# Substitutions in a helical minibinder against the EF1B guanine nucleotide exchange domain

A tryptophan in a loop, followed directly by three acidic residues, was the most distinctive feature of the target site. The target was a eukaryotic protein containing the guanine nucleotide exchange domain of the translation elongation factor EF1B beta/delta subunit.

Target sequence: MAAVGKSSVLLDVKPWDDETDMVKPEEAVRSVEKEGLTWGASKLVPVGFGVNKLQIMITVVDELVSVDDLIEDCLCAEPVNEYVQSCDIASFNKI

Starting sequence of the 76-residue minibinder: SMLSATIEFLELFRLAFGAPLFKEYRRALRAVEENGGKATEEQERYIEGLRAFIMKTNRKLQRMLTELKKIRRALQ

A model of the two together, with the target as the first chain:
């Protein structure tokens, strides 16, 4: 019996502008539920121009979740894209 | 490298252009809200067109940046 492959991924989530209440992007990304996806801890990091990014950790089951597809199809799509301009992989570690 | 410089420029470009467009979109939505939530036909068309432009343009930039970053990683 093979062990289940999992990865720890740090995501950089950026709002549209400096007027965005950062609670909104966090609530929006966390509202995405998928088998094999676990939302972890987050923090706000300044990126200039009065804008913060949300750094948020996820754990994914490798066989169930493609992080590139998660970003394109869910995190940067409707309805989440009302609050999220972009989402990028900051680090990716198999665990 | 030229690839890294291109990626950094596109990320800055996305931030610098996305915010003003989204603020305009948000301003248009607020104008409808202040009129009791009833958009005129003209307001509705403007809001939908602006939103569609913002989201389509942003999606293309996201895809381009994703592909460029994959290429950069492959060249390491």
């Amino acid at each position: 019996m093979a062990a289940v492959g999992k990865s720890s991924v740090l995501l950089d989530v950026k709002p549209w502008d400096d007027e965005t209440d950062m609670v909104k992007p966090e609530e929006a990304v966390r509202s995405v539920e998928k088998e094999g996806l676990t939302w972890g801890a987050s923090k706000l990091v300044p990126v200039g121009f009065g804008v913060n990014k949300l750094q948020i950790m996820i754990t994914v089951v490798d066989e169930l979740v493609s992080v590139d597809d998660l970003i394109e199809d869910c995190l940067c799509a409707e309805p989440v894209n009302e609050y999220v301009q972009s989402c990028d992989i900051a680090s990716f570690n198999k665990i | 490298s030229m690839l890294s410089a291109t990626i950094e420029f596109l990320e800055l470009f996305r931030l610098a252009f996305g915010a003003p467009l989204f603020k305009e979109y948000r301003r248009a939505l607020r104008a409808v809200e202040e009129n009791g939530g009833k958009a005129t036909e003209e307001q509705e068309r403007y809001i939908e067109g602006l939103r569609a432009f913002i989201m389509k343009t942003n999606r293309k930039l996201q895809r381009m940046l994703t592909e460029l970053k994959k290429i950069r990683r492959a060249l390491q």

All structures and outcomes described here were computed with a structural model and remain unverified by experiment.

Two binder helices faced the site. The first met target Phe49 and the loop from Trp16 to Glu19. The second also touched Trp16 and presented basic side chains to target Glu72, Glu78, Glu82 and Asp88. Each step altered the baseline, meaning the best binder design so far, and was compared with it. Substitutions were carried forward only where stated.

## 1. p.Leu12Met

Binder Leu12, in the first helix, rested against target Phe49. With p.Leu12Met, predicted binding persisted essentially unchanged. Methionine met the same ring, suggesting that either hydrophobic side chain could serve here.

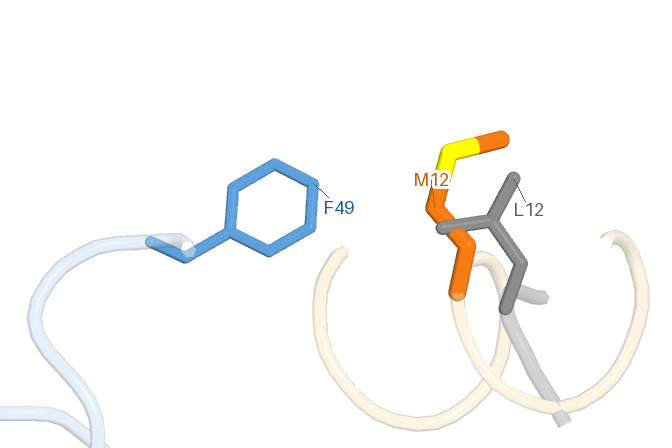
The p.Leu12Met substitution beside target Phe49, with the old side chain gray, the new one orange and the target blue. Dashes in these pictures mark polar contacts in a single prediction; some don't hold up in repeat predictions, and the text doesn't count them.

## 2. p.Gln62His

Binder Gln62, in the second helix, hydrogen-bonded to the backbone of target Cys87. Engineered into the baseline, p.Gln62His tightened predicted binding and was carried forward. Histidine only grazed target Ile71 and Cys87, so the contacts did not explain the gain.

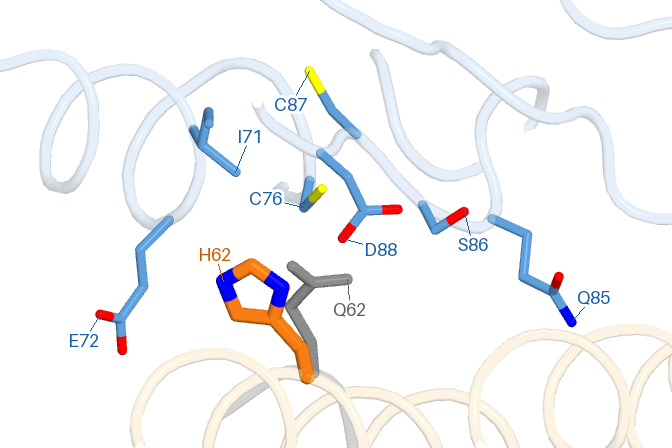
The p.Gln62His substitution among target residues including Ile71, Cys87 and Asp88.

## 3. p.Phe22Leu

Binder Phe22, in the first helix, lay against target Trp16 and Glu82. The predicted consequence of p.Phe22Leu was much weaker binding. The variant could not be placed reliably on the target. Leucine's branched shape may have fitted poorly where a flat ring had met the tryptophan.

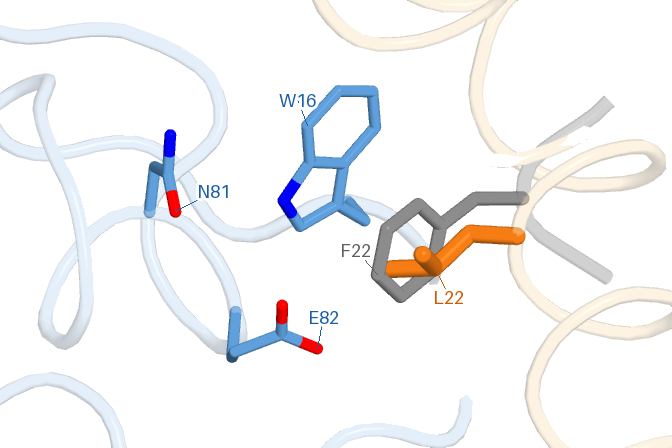
The p.Phe22Leu substitution with target Trp16, Asn81 and Glu82.

## 4. p.Arg26Leu

Binder Arg26, in the first helix, formed salt bridges with target Asp17 and Glu19. For p.Arg26Leu, the model gave a large regression from the baseline. No dependable binding arrangement emerged, plausibly because a hydrocarbon side chain offered the acidic loop neither charge nor hydrogen bonds.

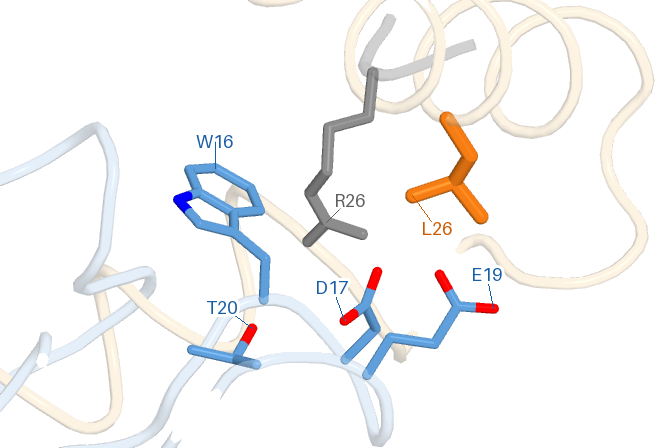
The p.Arg26Leu variant laid onto the earlier design's pose, near target Trp16, Asp17, Glu19 and Thr20.

## 5. p.Tyr25Phe

The p.Tyr25Phe substitution removed the hydroxyl of binder Tyr25, a first-helix residue hydrogen-bonded to target Glu82. The predicted outcome for binding was a decline. Phenylalanine found no lasting contact, and binder Arg51 lost its links to target Asn81 and Glu82. The hydroxyl may have helped organize this polar cluster.

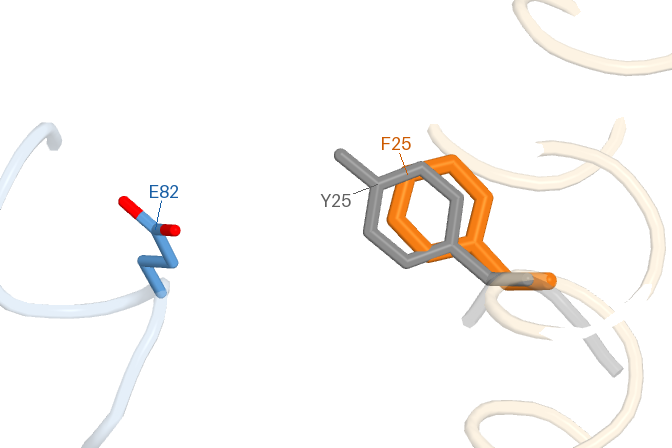
The p.Tyr25Phe substitution beside target Glu82.

## 6. p.Met55Val and p.Arg63His

In the second helix, binder Met55 contacted target Trp16 and Asn81, while binder Arg63 paired with target Glu72. Together, p.Met55Val and p.Arg63His compromised predicted affinity. Valine merely brushed Asn81, histidine hydrogen-bonded to Glu72, and binder Tyr25 lost its bond to target Glu82. Reduced coverage of Trp16 may have outweighed a new salt bridge from binder Arg59 to Glu72, although neither substitution was isolated.

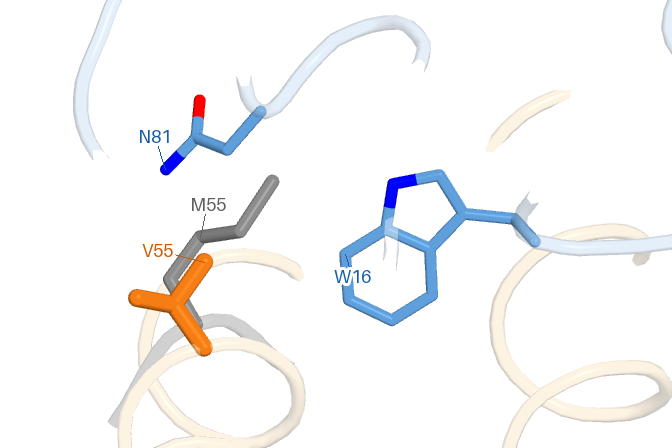
The p.Met55Val substitution with target Trp16 and Asn81.

## 7. p.Arg26Asn

With p.Arg26Asn, a short amide replaced the binder arginine that bridged target Asp17 and Glu19. Relative to the baseline, predicted binding deteriorated. Asparagine made no persistent contact. As with leucine, the loss of reach and positive charge was the likely cause, though the polar replacement cost less.

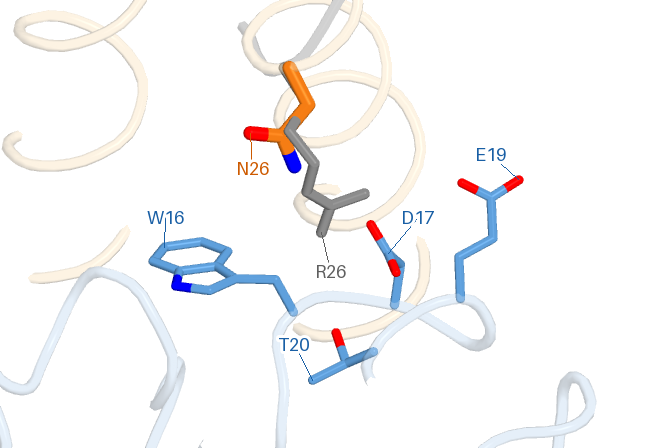
The p.Arg26Asn substitution near target Trp16, Asp17, Glu19 and Thr20.

## 8. p.Glu11Ser and p.Lys23Ile

In the first helix, binder Glu11 sat near the like charge of target Asp88, while binder Lys23 lay along target Asp17 and Glu19 and paired with Asp18. Introduced together, p.Glu11Ser and p.Lys23Ile greatly loosened predicted binding.

Serine had no stable partner, and isoleucine touched only Asp17. Salt bridges from binder Arg14 to target Asp88 and from binder Arg26 to target Glu19 also disappeared. Lost charge pairing probably outweighed any relief of repulsion, but the two effects could not be separated.

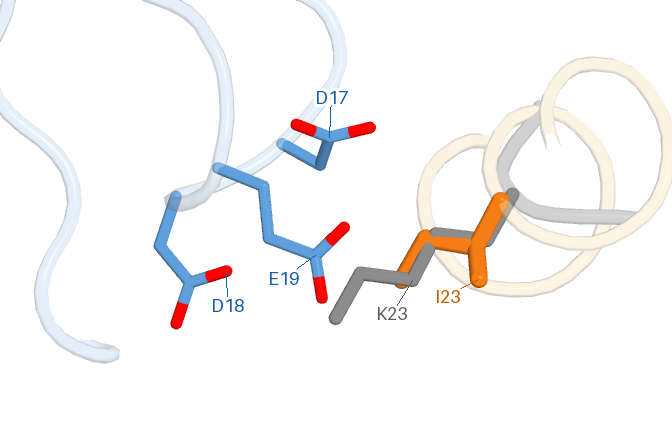
The p.Lys23Ile substitution beside target Asp17, Asp18 and Glu19.

## 9. p.Phe22Tyr and p.Lys23Arg

Binder Phe22 touched target Trp16 and Glu82, and binder Lys23 spanned target Asp17 to Glu19. The predicted consequence of p.Phe22Tyr with p.Lys23Arg was weaker binding. Tyrosine stayed against Trp16 and hydrogen-bonded to Glu82, which lost its bond to binder Tyr25. Arginine kept only the salt bridge to target Asp18. Competition between the tyrosines or reduced contact with the loop could have been responsible.

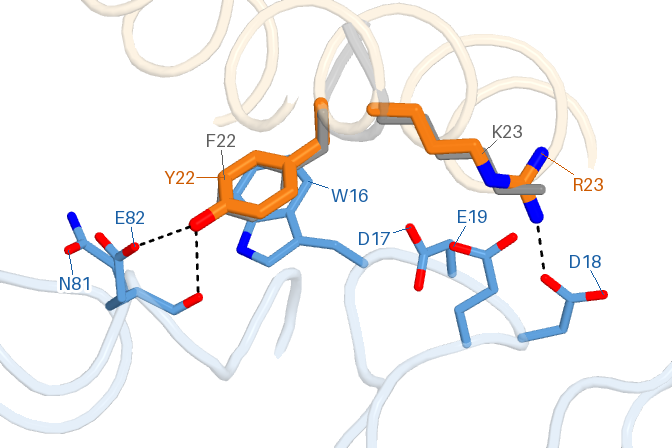
The p.Phe22Tyr and p.Lys23Arg substitutions with target Trp16 to Glu19, Asn81 and Glu82.

## 10. p.Leu12Phe

In this baseline, binder Leu12 only skimmed target Val47 and Phe49. For p.Leu12Phe, the model gave no appreciable change in binding. Phenylalanine settled against Phe49, but, as with methionine, this patch appeared to accept another hydrophobic residue without rewarding it.

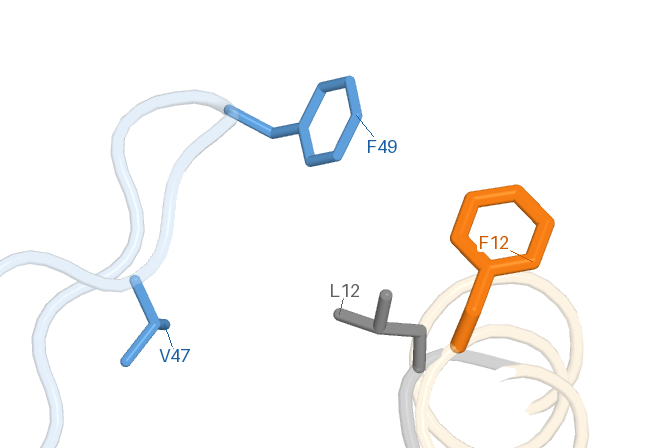
The p.Leu12Phe substitution beside target Val47 and Phe49.

## 11. p.Lys23Asn and p.Lys70His

Two binder lysines were changed: p.Lys23Asn replaced one that engaged target Asp17, Asp18 and Glu19, and p.Lys70His replaced one in the second helix that grazed target Asp68. The outcome was a decline in predicted binding. Asparagine retained only a faint contact with Asp17, while histidine still grazed Asp68. The lost Asp18 salt bridge was the likelier cause, though it was not tested alone.

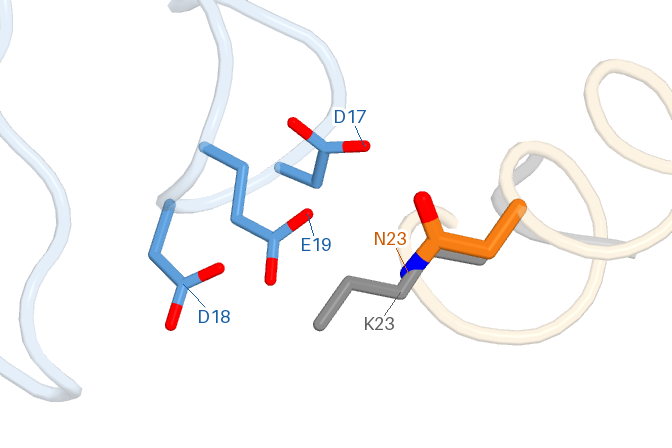
The p.Lys23Asn substitution with target Asp17, Asp18 and Glu19.

## 12. p.Arg51Tyr

Binder Arg51, in the second helix, formed salt bridges with target Glu78 and Glu82 and a hydrogen bond with Asn81. The p.Arg51Tyr substitution severely compromised predicted affinity. Tyrosine managed only a hydrogen bond to Glu78, and binder Tyr25 lost its bond to Glu82. A neutral ring apparently could not replace a cation shared between carboxylates, even with a new bond from binder His62 to target Glu72.

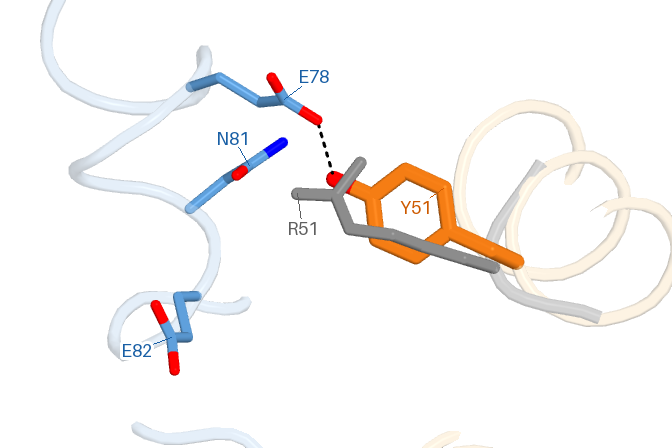
The p.Arg51Tyr substitution among target Glu78, Asn81 and Glu82.

## 13. p.Phe22Ala

The p.Phe22Ala substitution removed the binder ring that met target Trp16 and Glu82. Relative to the baseline, modelled binding deteriorated. Alanine still touched Trp16 but not Glu82, and hydrogen bonds from binder Tyr25 and Arg51 to the target were lost. Because alanine cost less than leucine, shape seemed to matter beyond simple bulk.

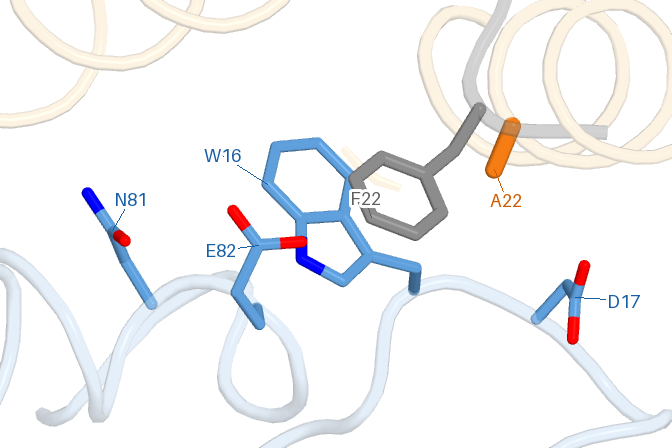
The p.Phe22Ala substitution with target Trp16, Asp17, Asn81 and Glu82.

## 14. p.Phe22Ile and p.Arg26Tyr

Binder Phe22 contacted target Trp16 and Glu82, one helical turn from the arginine that paired with target Asp17 and Glu19. Engineered into the baseline, p.Phe22Ile and p.Arg26Tyr sharply loosened predicted binding. No trustworthy complex was obtained, leaving the cause unresolved, although each position had already proved sensitive alone.

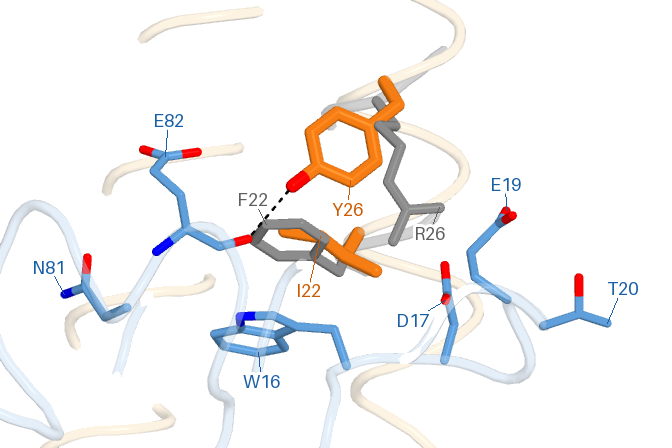
The p.Phe22Ile and p.Arg26Tyr substitutions near target Trp16, Asp17, Glu19 and Glu82.

## 15. p.Phe22Arg and p.Arg26His

The same binder residues, facing target Trp16 and its acidic surroundings, were replaced through p.Phe22Arg and p.Arg26His. The computed consequence was far weaker binding. The binder's placement was again uncertain. An arginine at position 22 apparently could not make up for losing both the ring and Arg26, whose histidine replacement was shorter and probably uncharged.

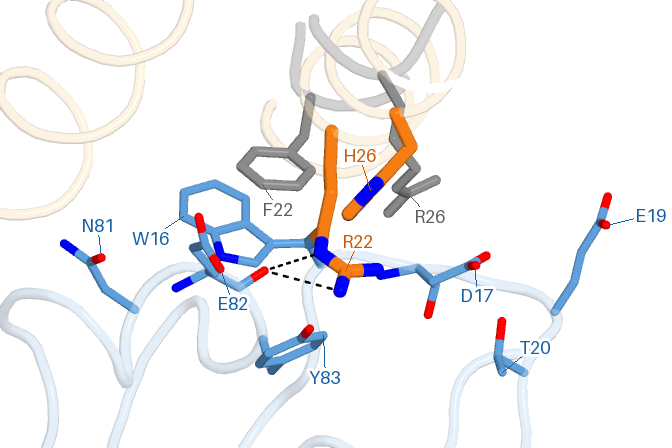
The p.Phe22Arg and p.Arg26His substitutions near target Trp16, Asp17, Glu19 and Glu82.

## 16. p.Phe22Met and p.Met55Trp

Binder Phe22 and Met55 both touched target Trp16, and reached Glu82 and Asn81, respectively. For p.Phe22Met with p.Met55Trp, the model gave a regression from the baseline. Both new residues met Trp16, and the binder gained polar contacts with target Glu72 and Ser86. However, binder Tyr25, Arg26 and Arg51 lost links to target Glu82, Glu19 and Asn81, respectively, suggesting that the repacking disturbed its polar surroundings.

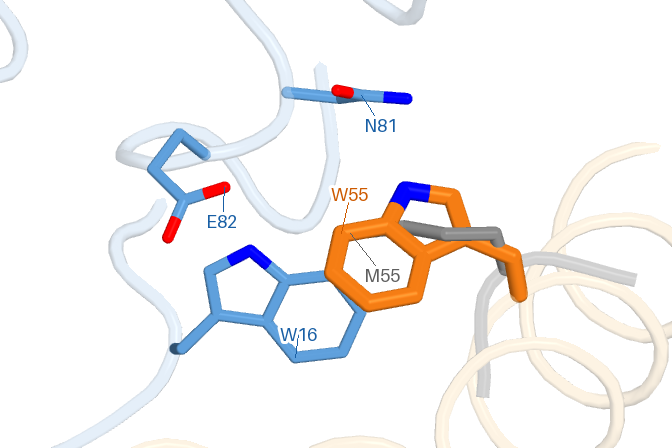
The p.Met55Trp substitution with target Trp16, Asn81 and Glu82.

## 17. p.Tyr25His

With p.Tyr25His, a smaller polar ring replaced the binder tyrosine bonded to target Glu82. The predicted outcome for binding was a decline. Histidine formed no sustained contact, probably because it could not reach as far as the tyrosine hydroxyl. A new hydrogen bond from binder Arg14 to target Ser86 evidently did not compensate.

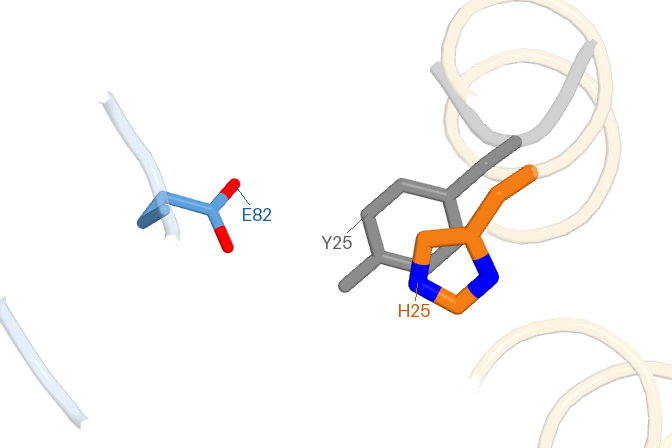
The p.Tyr25His substitution beside target Glu82.

## 18. p.Gly18Tyr

Binder Gly18, in the first helix, made only marginal contact with target Trp16 and Gln85. The p.Gly18Tyr substitution boosted predicted affinity and joined His62 in the baseline. The new ring lay against Trp16, probably filling space that glycine had left open, and replacing glycine may also have steadied the helix. Binder Arg14 lost its salt bridge to target Asp88, but escaped the like charge of target Lys14 and gained a bond to the Gln85 backbone.

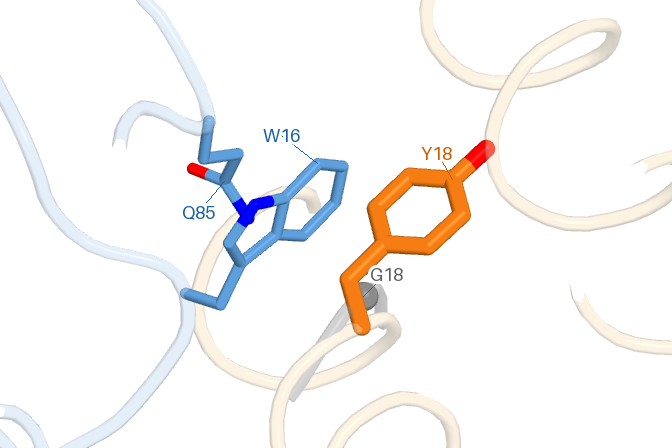
The p.Gly18Tyr substitution with target Trp16 and Gln85.

## 19. p.Arg14Gln and p.Phe22Trp

Binder Arg14, in the first helix, hydrogen-bonded to target Gln85 and lay along it and Ser86, while binder Phe22 met target Trp16 and Glu82. With p.Arg14Gln and p.Phe22Trp, predicted binding improved relative to the baseline, and both were kept.

Glutamine stayed against Gln85 and retained the hydrogen bond made through its own backbone, and tryptophan kept both of phenylalanine's partners. Binder His62 now touched target Ser86 and bonded to Asp88 and the Cys87 backbone, whereas binder Tyr25 lost its bond to Glu82. A broader aromatic face or the reseated histidine may have helped, but neither substitution could be credited alone.

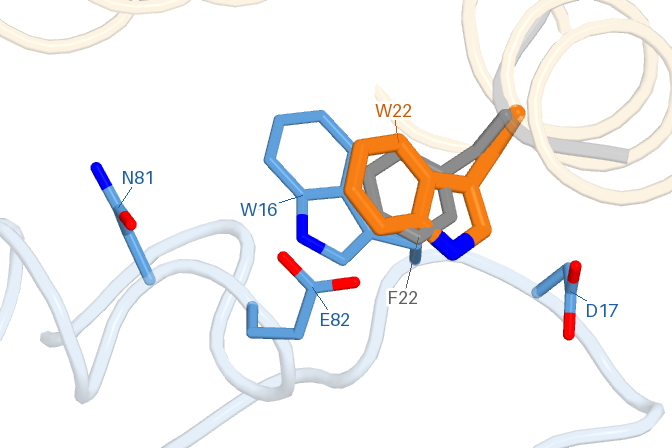
The p.Phe22Trp substitution with target Trp16, Asp17, Asn81 and Glu82.

## The final design and the target's preferences

The best design overall combined p.Arg14Gln, p.Gly18Tyr, p.Phe22Trp and p.Gln62His. Its predicted binding was far better than that of the starting design, and its interface was modelled with confidence.

Final sequence: SMLSATIEFLELFQLAFYAPLWKEYRRALRAVEENGGKATEEQERYIEGLRAFIMKTNRKLHRMLTELKKIRRALQ

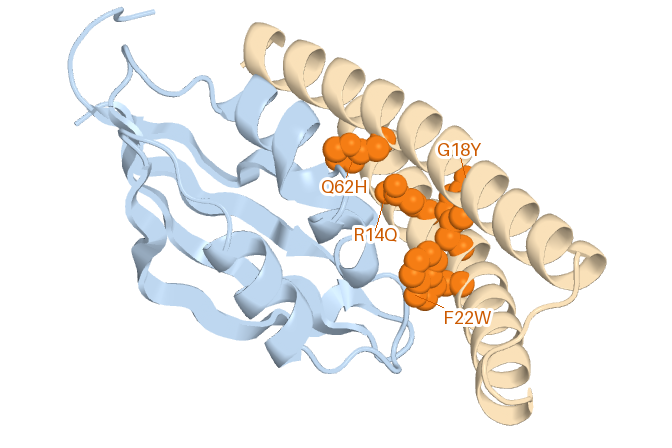
The whole final complex, with the target pale blue, the binder pale orange and side chains that differ from the start as orange spheres.

The predictions favored a binder that surrounded target Trp16 with aromatic and hydrophobic side chains: tyrosine at position 18, phenylalanine or tryptophan at 22 (the latter tested only with Gln14), Ile54 and Met55. Binder Gln14, Asn58 and His62 added hydrogen bonds along the target strand from Gln85 to Asp88. Beside target Phe49, leucine, methionine and phenylalanine served about equally at binder position 12.

Around this core, the predictions favored long, positively charged side chains: binder Arg26 for target Asp17 and Glu19, binder Arg51 for target Glu78 and Glu82, and, judging from paired substitutions only, binder Lys23 along the acidic loop. Tyrosine was preferred to phenylalanine or histidine at binder position 25, although its hydrogen bond was absent from the final complex.

The predictions disfavored neutral replacements for Arg26 or Arg51 and every non-aromatic residue tried at position 22. Designs that gained polar contacts elsewhere while giving up salt bridges to the acidic loop or to target Glu82 were still expected to bind less well.